# Fitting a nanobody to a winged helix-turn-helix domain

How does a binder cover a surface where greasy side chains sit among polar loops and charged groups? It has to shield the hydrocarbon from water without stranding polar atoms that need partners. That was the problem at this site on a winged helix-turn-helix domain-containing protein from Alicyclobacillus tolerans. All the structures and effects described here came from computer modelling, and none was checked by experiment.

Target sequence: MIESYTLSLGDDCILDVVGETLIKDGISIRLSRIQCRILHYMAEHLGQPVTNEELMQYVWGNESTVTKRELYVYINRIRKRLEQDYRHPQYLFSLRGLGYVLYPRAIKEAH

Starting nanobody: QVQLVESGGGLVQAGGSLRLSCAASGALSRFEQMTWFRQAPGKEREFVAAVTVSTGSTTYLPSVKGRFTISRDNAKNTVYLQMSSLKPEDTAVYYCGGLFKRDYGDEPYGVYWGQGTQVTVSS

Predicted starting complex, target first:
Amino acid sequence: MIESYTLSLGDDCILDVVGETLIKDGISIRLSRIQCRILHYMAEHLGQPVTNEELMQYVWGNESTVTKRELYVYINRIRKRLEQDYRHPQYLFSLRGLGYVLYPRAIKEAH
Amino acid sequence: QVQLVESGGGLVQAGGSLRLSCAASGALSRFEQMTWFRQAPGKEREFVAAVTVSTGSTTYLPSVKGRFTISRDNAKNTVYLQMSSLKPEDTAVYYCGGLFKRDYGDEPYGVYWGQGTQVTVSS
């Protein structure tokens, strides 16, 4: 028996943690295991900055040789799935010298 | 409708100071967080500072910590960014953002952005 675990990322956007799937605007988008772990941790901390160190520790552990540059590659892959334009993120933002912050999707901007 | 309007930008010499304002169209208590971001030409939009509306707790980009201060005035529905010891690398358009509370009336959960105000720091 498999328990489901889903986290809302705002309007029409859900992370299915067990299924490793981003369900966005009714469309299922597969995530790699690493992409899912990153997005899962950030979804548990929506609106709260998370440091590079705590994110890397959560995803790869203390003994990993993974670098901040490699983390950035994964972040961009997540952005390509989550953002309308990954080069101009509206939800998953970099905090240079600190880490990242994930905001939930909203209904279209006021105006 | 939600409006956030930034002001206070301009041209300033390196080492100088500016105070940015972000006027909200309604009570700040509708937001759980207010934030400032910035974007220089050709660069990714960058988090600068945030304040949790209910507690006053703040977070800063490390490169601005100690130089910039985010604050709010609930009576004026306004958030401020006091910038001091400005450097040319602080040159950018500065955007105010607001993350709505989940439980505030029927307002949708999400983030709203203002139009931005230009800050230019000359060397």

Numbering runs sequentially along each chain and follows no antibody scheme. At the start, the nanobody's framework residues Phe37, Phe47 and Leu61 covered a patch formed by target Phe93, Leu95 and Tyr103, while its CDR3 loop lay around target Pro104. Each candidate was made by changing the best nanobody design so far.

## 1. Arginine in place of Pro108

Pro108, in CDR3, only grazed target Ile107. With arginine there, the candidate was expected to be a much stronger binder, and the change was carried forward.

Arg108 rested against target Ile107, binder Val111 gained a backbone hydrogen bond with target Pro104, and binder Tyr112 and Arg45 met target Ala106 and Phe93, respectively. Removing proline's ring may have let the loop settle, while the longer side chain added reach.

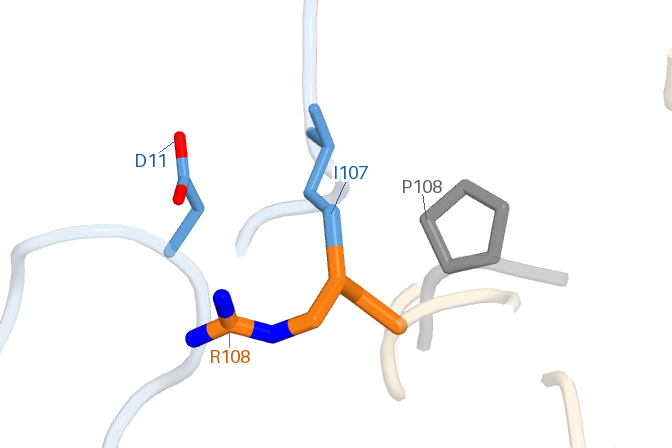
Arginine in place of Pro108 near target Asp11 and Ile107, with the old side chain gray, the new one orange and target residues blue. Each close-up shows one of several predicted models, with close polar atoms joined by dashes; only those that persist from model to model count as bonds in the text.

## 2. Asparagine in place of Gln33, serine in place of Glu107

Gln33, in CDR1, hydrogen-bonded to target Tyr103 and the backbone of target Gly47, whereas Glu107 in CDR3 had no lasting partner. The pair was predicted to be harmful.

Asn33 kept the backbone bond, binder Thr35 took over the bond to target Tyr103, and Ser107 brushed target Ser8. This candidate alone could not apportion the blame.

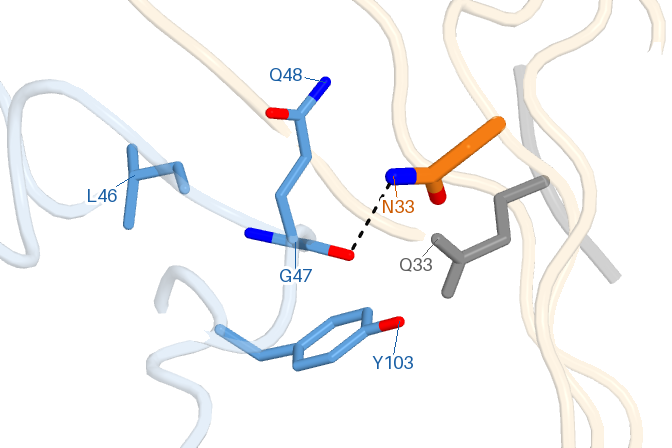
Asparagine in place of Gln33, with target Leu46, Gly47, Gln48 and Tyr103.

## 3. Asparagine in place of Gln33

Here only the glutamine bridging target Gly47 and Tyr103 was changed. The result was computed to be unfavorable.

Asparagine, a methylene shorter, held target Gly47 but no longer reached Tyr103. Binder Thr35 again stepped in, yet binder Val111 lost its backbone bond to target Pro104, and binder Glu44 its salt bridge to target Arg79. The cost may therefore have been spread across the interface.

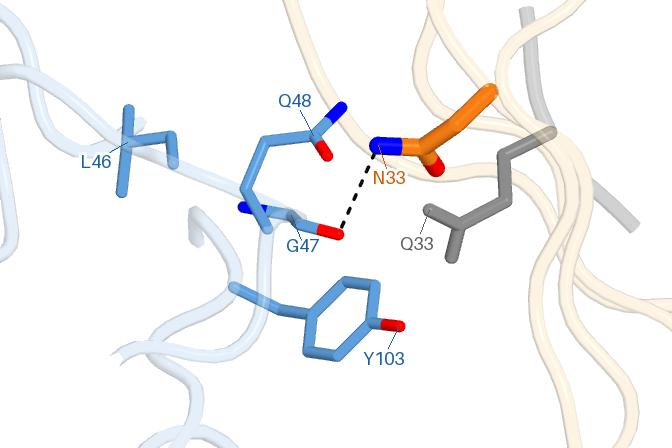
Asparagine in place of Gln33, beside target Gly47 and Tyr103.

## 4. Leucine in place of Thr59

Thr59, in CDR2, sat against target Pro49. By the model, the leucine version was less likely to bind.

Leu59 touched the same proline, but binder Leu61 came away from target Leu95. The extra bulk apparently disturbed neighboring packing without finding a new partner.

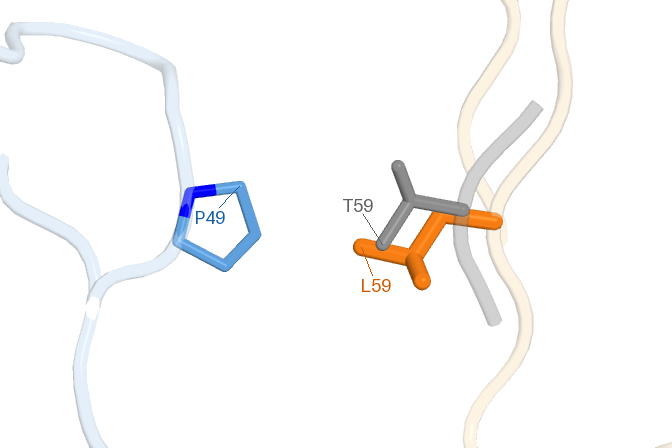
Leucine in place of Thr59, next to target Pro49.

## 5. Glutamine in place of Leu99

Leu99, in CDR3, lay against the ring of target Pro104. This candidate was expected to be a far weaker binder.

The model found no reliable arrangement for the complex, so there were no new contacts to read. A polar amide was plausibly a poor substitute for hydrocarbon against that ring.

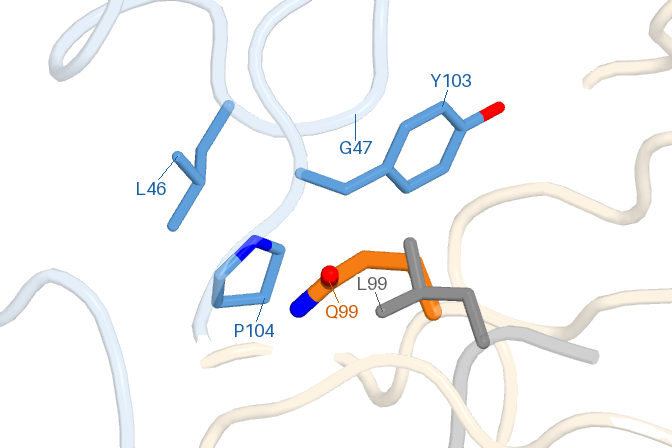
Glutamine in place of Leu99, with target Leu46, Gly47, Tyr103 and Pro104.

## 6. Asparagine in place of Gln33, proline in place of Phe100

Gln33 still linked target Gly47 and Tyr103, while Phe100 in CDR3 made no consistent contact. Together the changes were predicted to be helpful, and both joined Arg108 in the best design so far.

Asn33 held target Gly47, and binder Thr35 both hydrogen-bonded to and leaned on target Tyr103. Since Asn33 alone had been unfavorable, proline evidently made the difference in this pairing. It had no steady target partner either, so it may have worked by shaping CDR3.

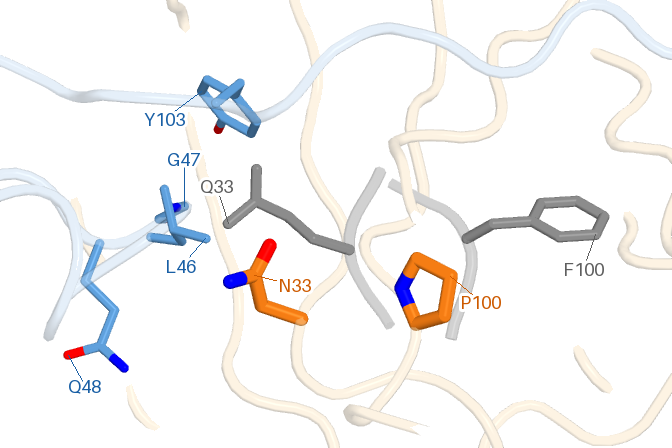
Asparagine in place of Gln33 and proline in place of Phe100, with target Leu46, Gly47, Gln48 and Tyr103.

## 7. Asparagine in place of Tyr109

Tyr109, in CDR3, covered target Leu46 and Pro104. Its replacement was computed to be strongly unfavorable.

No trustworthy binding geometry emerged. A short amide probably could not supply the broad surface that the aromatic ring had offered these nonpolar residues.

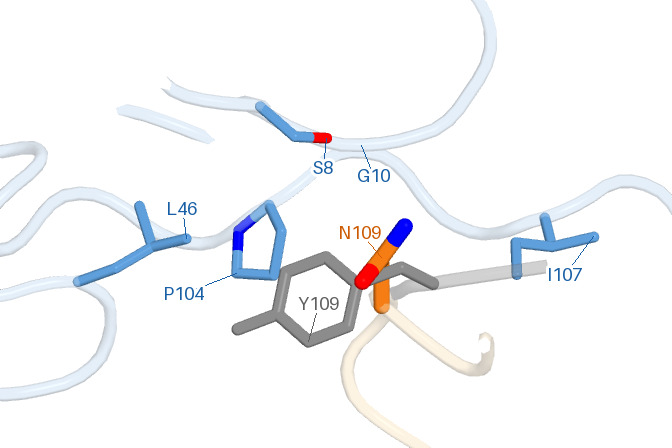
Asparagine in place of Tyr109, near target Ser8, Leu46 and Pro104.

## 8. Tyrosine in place of Gly105, serine in place of Arg108

Within CDR3, Gly105 had no stable contact, but Arg108 by now formed a salt bridge with target Asp11. The candidate was expected to be a weaker binder.

Tyr105 found no partner, and Ser108 merely skimmed target Ile107 and Glu109. Losing the charge pair was a likely cause, although replacing a flexible glycine could also have mattered.

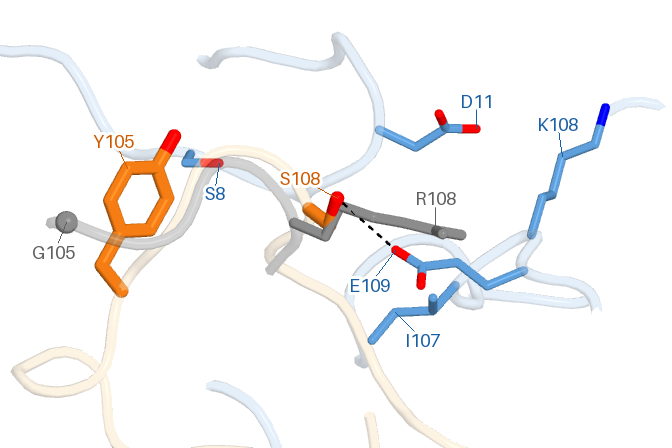
Serine in place of Arg108 and tyrosine in place of Gly105, with target Asp11, Ile107 and Glu109.

## 9. Aspartate in place of Leu99

Leu99 now contacted both Leu46 and Pro104 of the target. Aspartate was predicted to be very harmful.

The nanobody could not be placed with confidence. As with glutamine, the likely trouble was polarity at a greasy spot, here compounded by the cost of stripping water from a charge.

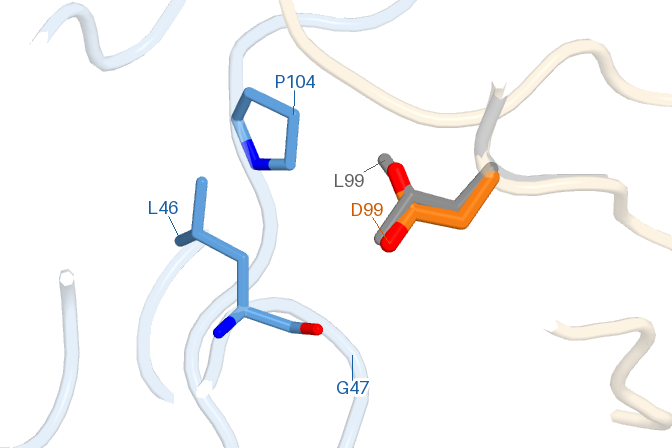
Aspartate in place of Leu99, laid onto the earlier design's pose, with target Leu46, Gly47 and Pro104.

## 10. Proline in place of Arg108, glutamate in place of Gly110

Arg108 paired with target Asp11, and Gly110, also in CDR3, lightly touched target Pro104, Arg105 and Ile107. The model made this candidate far less likely to bind.

It yielded no dependable complex. Proline undid the earlier favorable change, and glutamate may have crowded a close approach to the target, but their effects could not be separated.

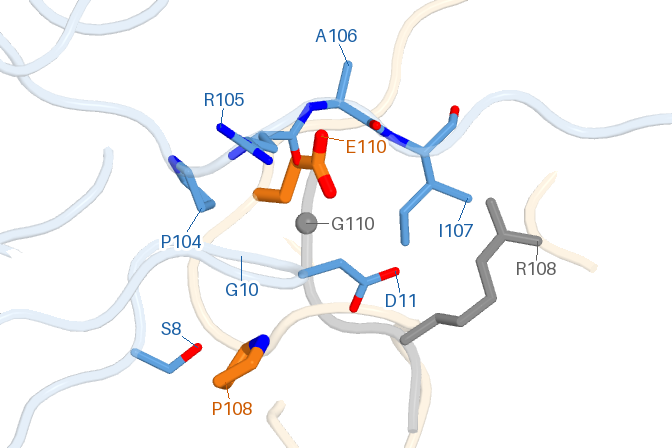
Proline in place of Arg108 and glutamate in place of Gly110, laid onto the earlier design's pose, with target Asp11, Pro104, Arg105 and Ile107.

## 11. Tryptophan in place of Thr59, histidine in place of Tyr112

Thr59 rested on target Pro49, and Tyr112 in CDR3 on target Ile107 and Glu109. The combination was computed to be unfavorable.

Trp59 spread across target Gln48 and Pro49, but His112 kept no steady contact, and binder Thr35 lost target Tyr103. Binder Leu61 also left target Leu95, as it had with Leu59, again suggesting that bulk at position 59 unsettled its surroundings. Either change could have contributed.

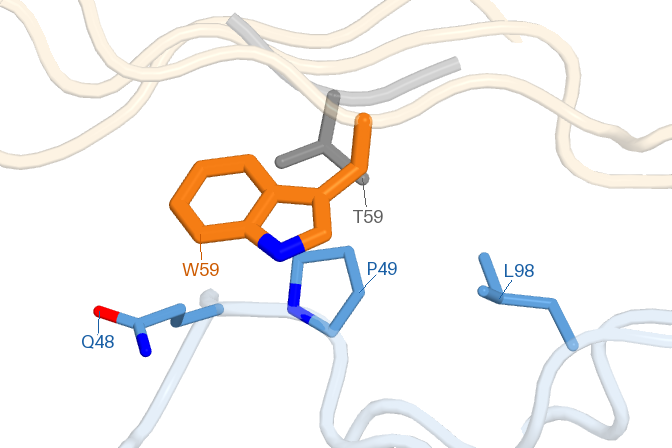
Tryptophan in place of Thr59, with target Gln48, Pro49 and Leu98.

## 12. Aspartate in place of Asn33, tryptophan in place of Arg102

Asn33 hydrogen-bonded to the backbone of target Gly47, while Arg102 in CDR3 made glancing contact with target Ser8, Ala43 and Leu46. A much weaker binder was expected from these changes.

The model settled on no convincing pose. Aspartate lacks asparagine's hydrogen-bond donor, and tryptophan trades a flexible cation for a rigid ring, so either might have been responsible.

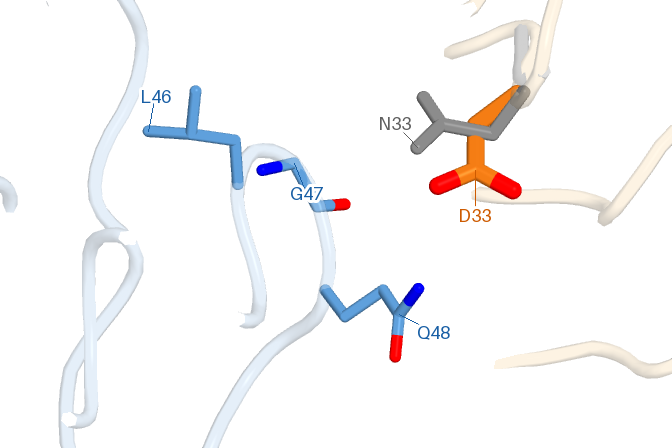
Aspartate in place of Asn33, laid onto the earlier design's pose, with target Leu46, Gly47 and Gln48.

## 13. Tyrosine in place of Arg102

This time Arg102, with its light touch on target Ser8, Ala43 and Leu46, was changed alone. Tyrosine was predicted to be highly harmful.

Tyr102 lay against target Ser8, and other contacts formed, though binder Val111 left target Pro104. The contacts did not explain so large a loss.

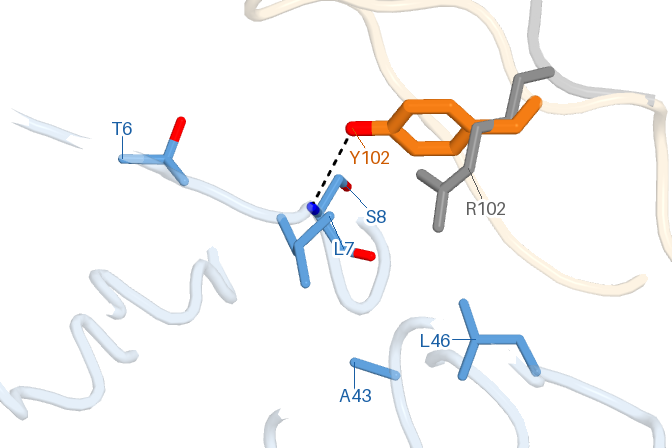
Tyrosine in place of Arg102, with target Leu7, Ser8, Ala43 and Leu46.

## 14. Serine in place of Asp106

Asp106, in CDR3, had no persistent contact with the target. With serine, the nanobody was more likely to bind, by the model, and it became the best design so far.

Ser106 also stayed clear of the target, while binder Phe47 gained contact with target Val101. An indirect effect on loop shape or charge was possible, but the contacts gave no clear explanation.

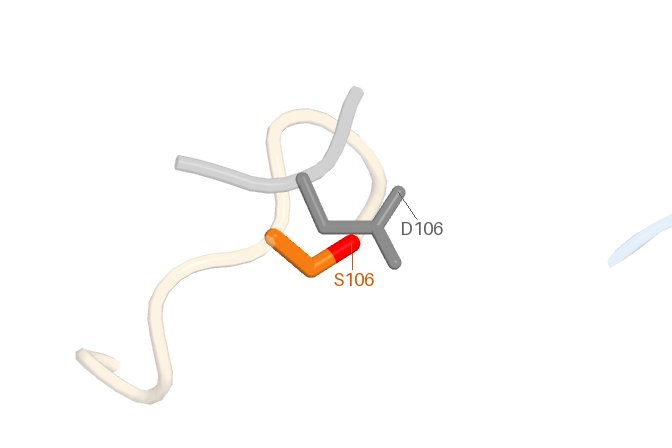
Serine in place of Asp106, with no target residue close enough to be drawn.

## 15. Alanine in place of Arg102

In the updated design, Arg102 lay along target Leu7 and hydrogen-bonded to the backbones of target Ser8 and Ala43. Trimming it to alanine was computed to be very unfavorable.

Ala102 made no lasting contact, and binder Thr35 and Phe47 lost target Tyr103 and Val101, respectively. Taken with the tyrosine result, this suggested a need for arginine's particular mix of reach, charge and hydrogen-bond donors.

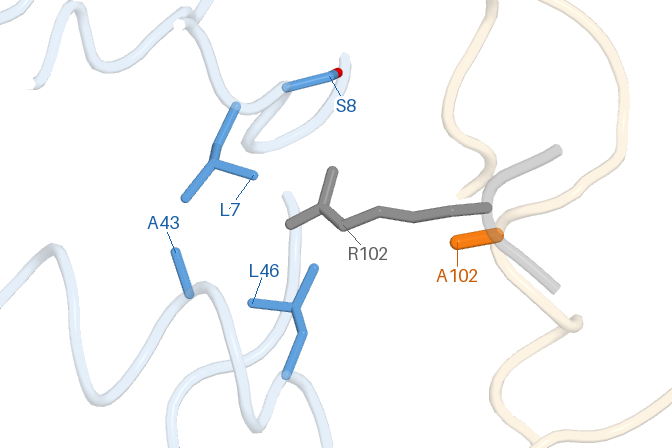
Alanine in place of Arg102, with target Leu7, Ser8, Ala43 and Leu46.

## 16. Glutamine in place of Tyr109

Tyr109 now nestled against target Ser8, Leu46 and Pro104. The glutamine candidate was expected to be a far weaker binder.

The nanobody shifted, Gln109 only grazed target Pro104 and Ile107, and binder Thr35 lost target Tyr103. With both amides faring badly here, the ring seemed to help seat the whole interface.

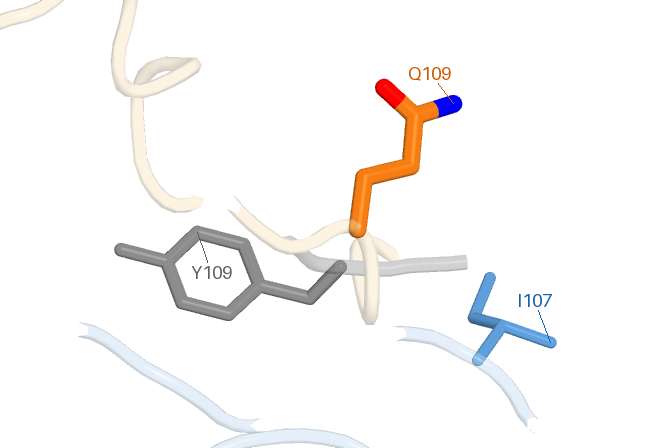
Glutamine in place of Tyr109 near target Ile107, with the old binder laid onto the new pose.

## 17. Serine in place of Glu107

Glu107 still had no regular partner on the target. Serine was predicted to be harmless but brought no clear gain, and it was not kept.

Ser107 brushed target Asp11, and the backbone of binder Tyr109 gained hydrogen bonding to that residue. Such bonds replace bonds to water, which may be why they added little.

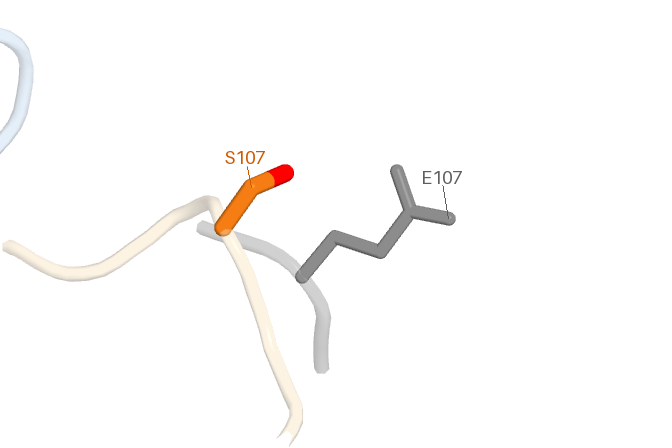
Serine in place of Glu107, with no target residue near enough to be drawn.

## What the predictions favored

The best design overall was candidate 14: QVQLVESGGGLVQAGGSLRLSCAASGALSRFENMTWFRQAPGKEREFVAAVTVSTGSTTYLPSVKGRFTISRDNAKNTVYLQMSSLKPEDTAVYYCGGLPKRDYGSERYGVYWGQGTQVTVSS

It carried asparagine in place of Gln33, proline in place of Phe100, serine in place of Asp106 and arginine in place of Pro108. Its interface was modelled with confidence, and it was expected to be a much stronger binder than the starting nanobody.

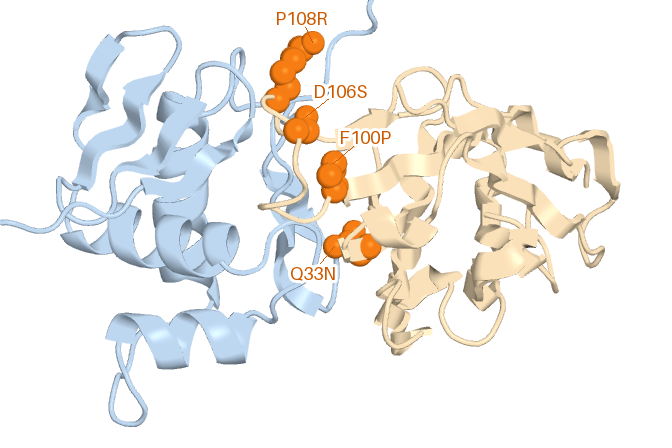
The whole final complex, with the target pale blue, the binder pale orange and side chains that differ from the start as orange spheres.

The predictions favored nonpolar cover for target Leu46 and Pro104, supplied by the binder's aliphatic Leu99 and aromatic Tyr109. Binder Phe37, Phe47 and Leu61 covered the hydrophobic strand surface, although those positions were never varied.

Around that core, the favored binder had Arg102 reaching the target backbone and Arg108 pairing with target Asp11. Its Asn33, favorable only alongside Pro100, ended up bonded to the backbone of target Leu46, with binder Thr35 engaging target Tyr103. Binder Pro100 and Ser106 suggested that loop positions without steady contacts also deserve attention.

The changes to avoid in the binder, by these predictions, were amide or acidic side chains at 99, amides at 109, bulk in place of the small Thr59, and the loss of arginine at 102 or, less certainly, at 108.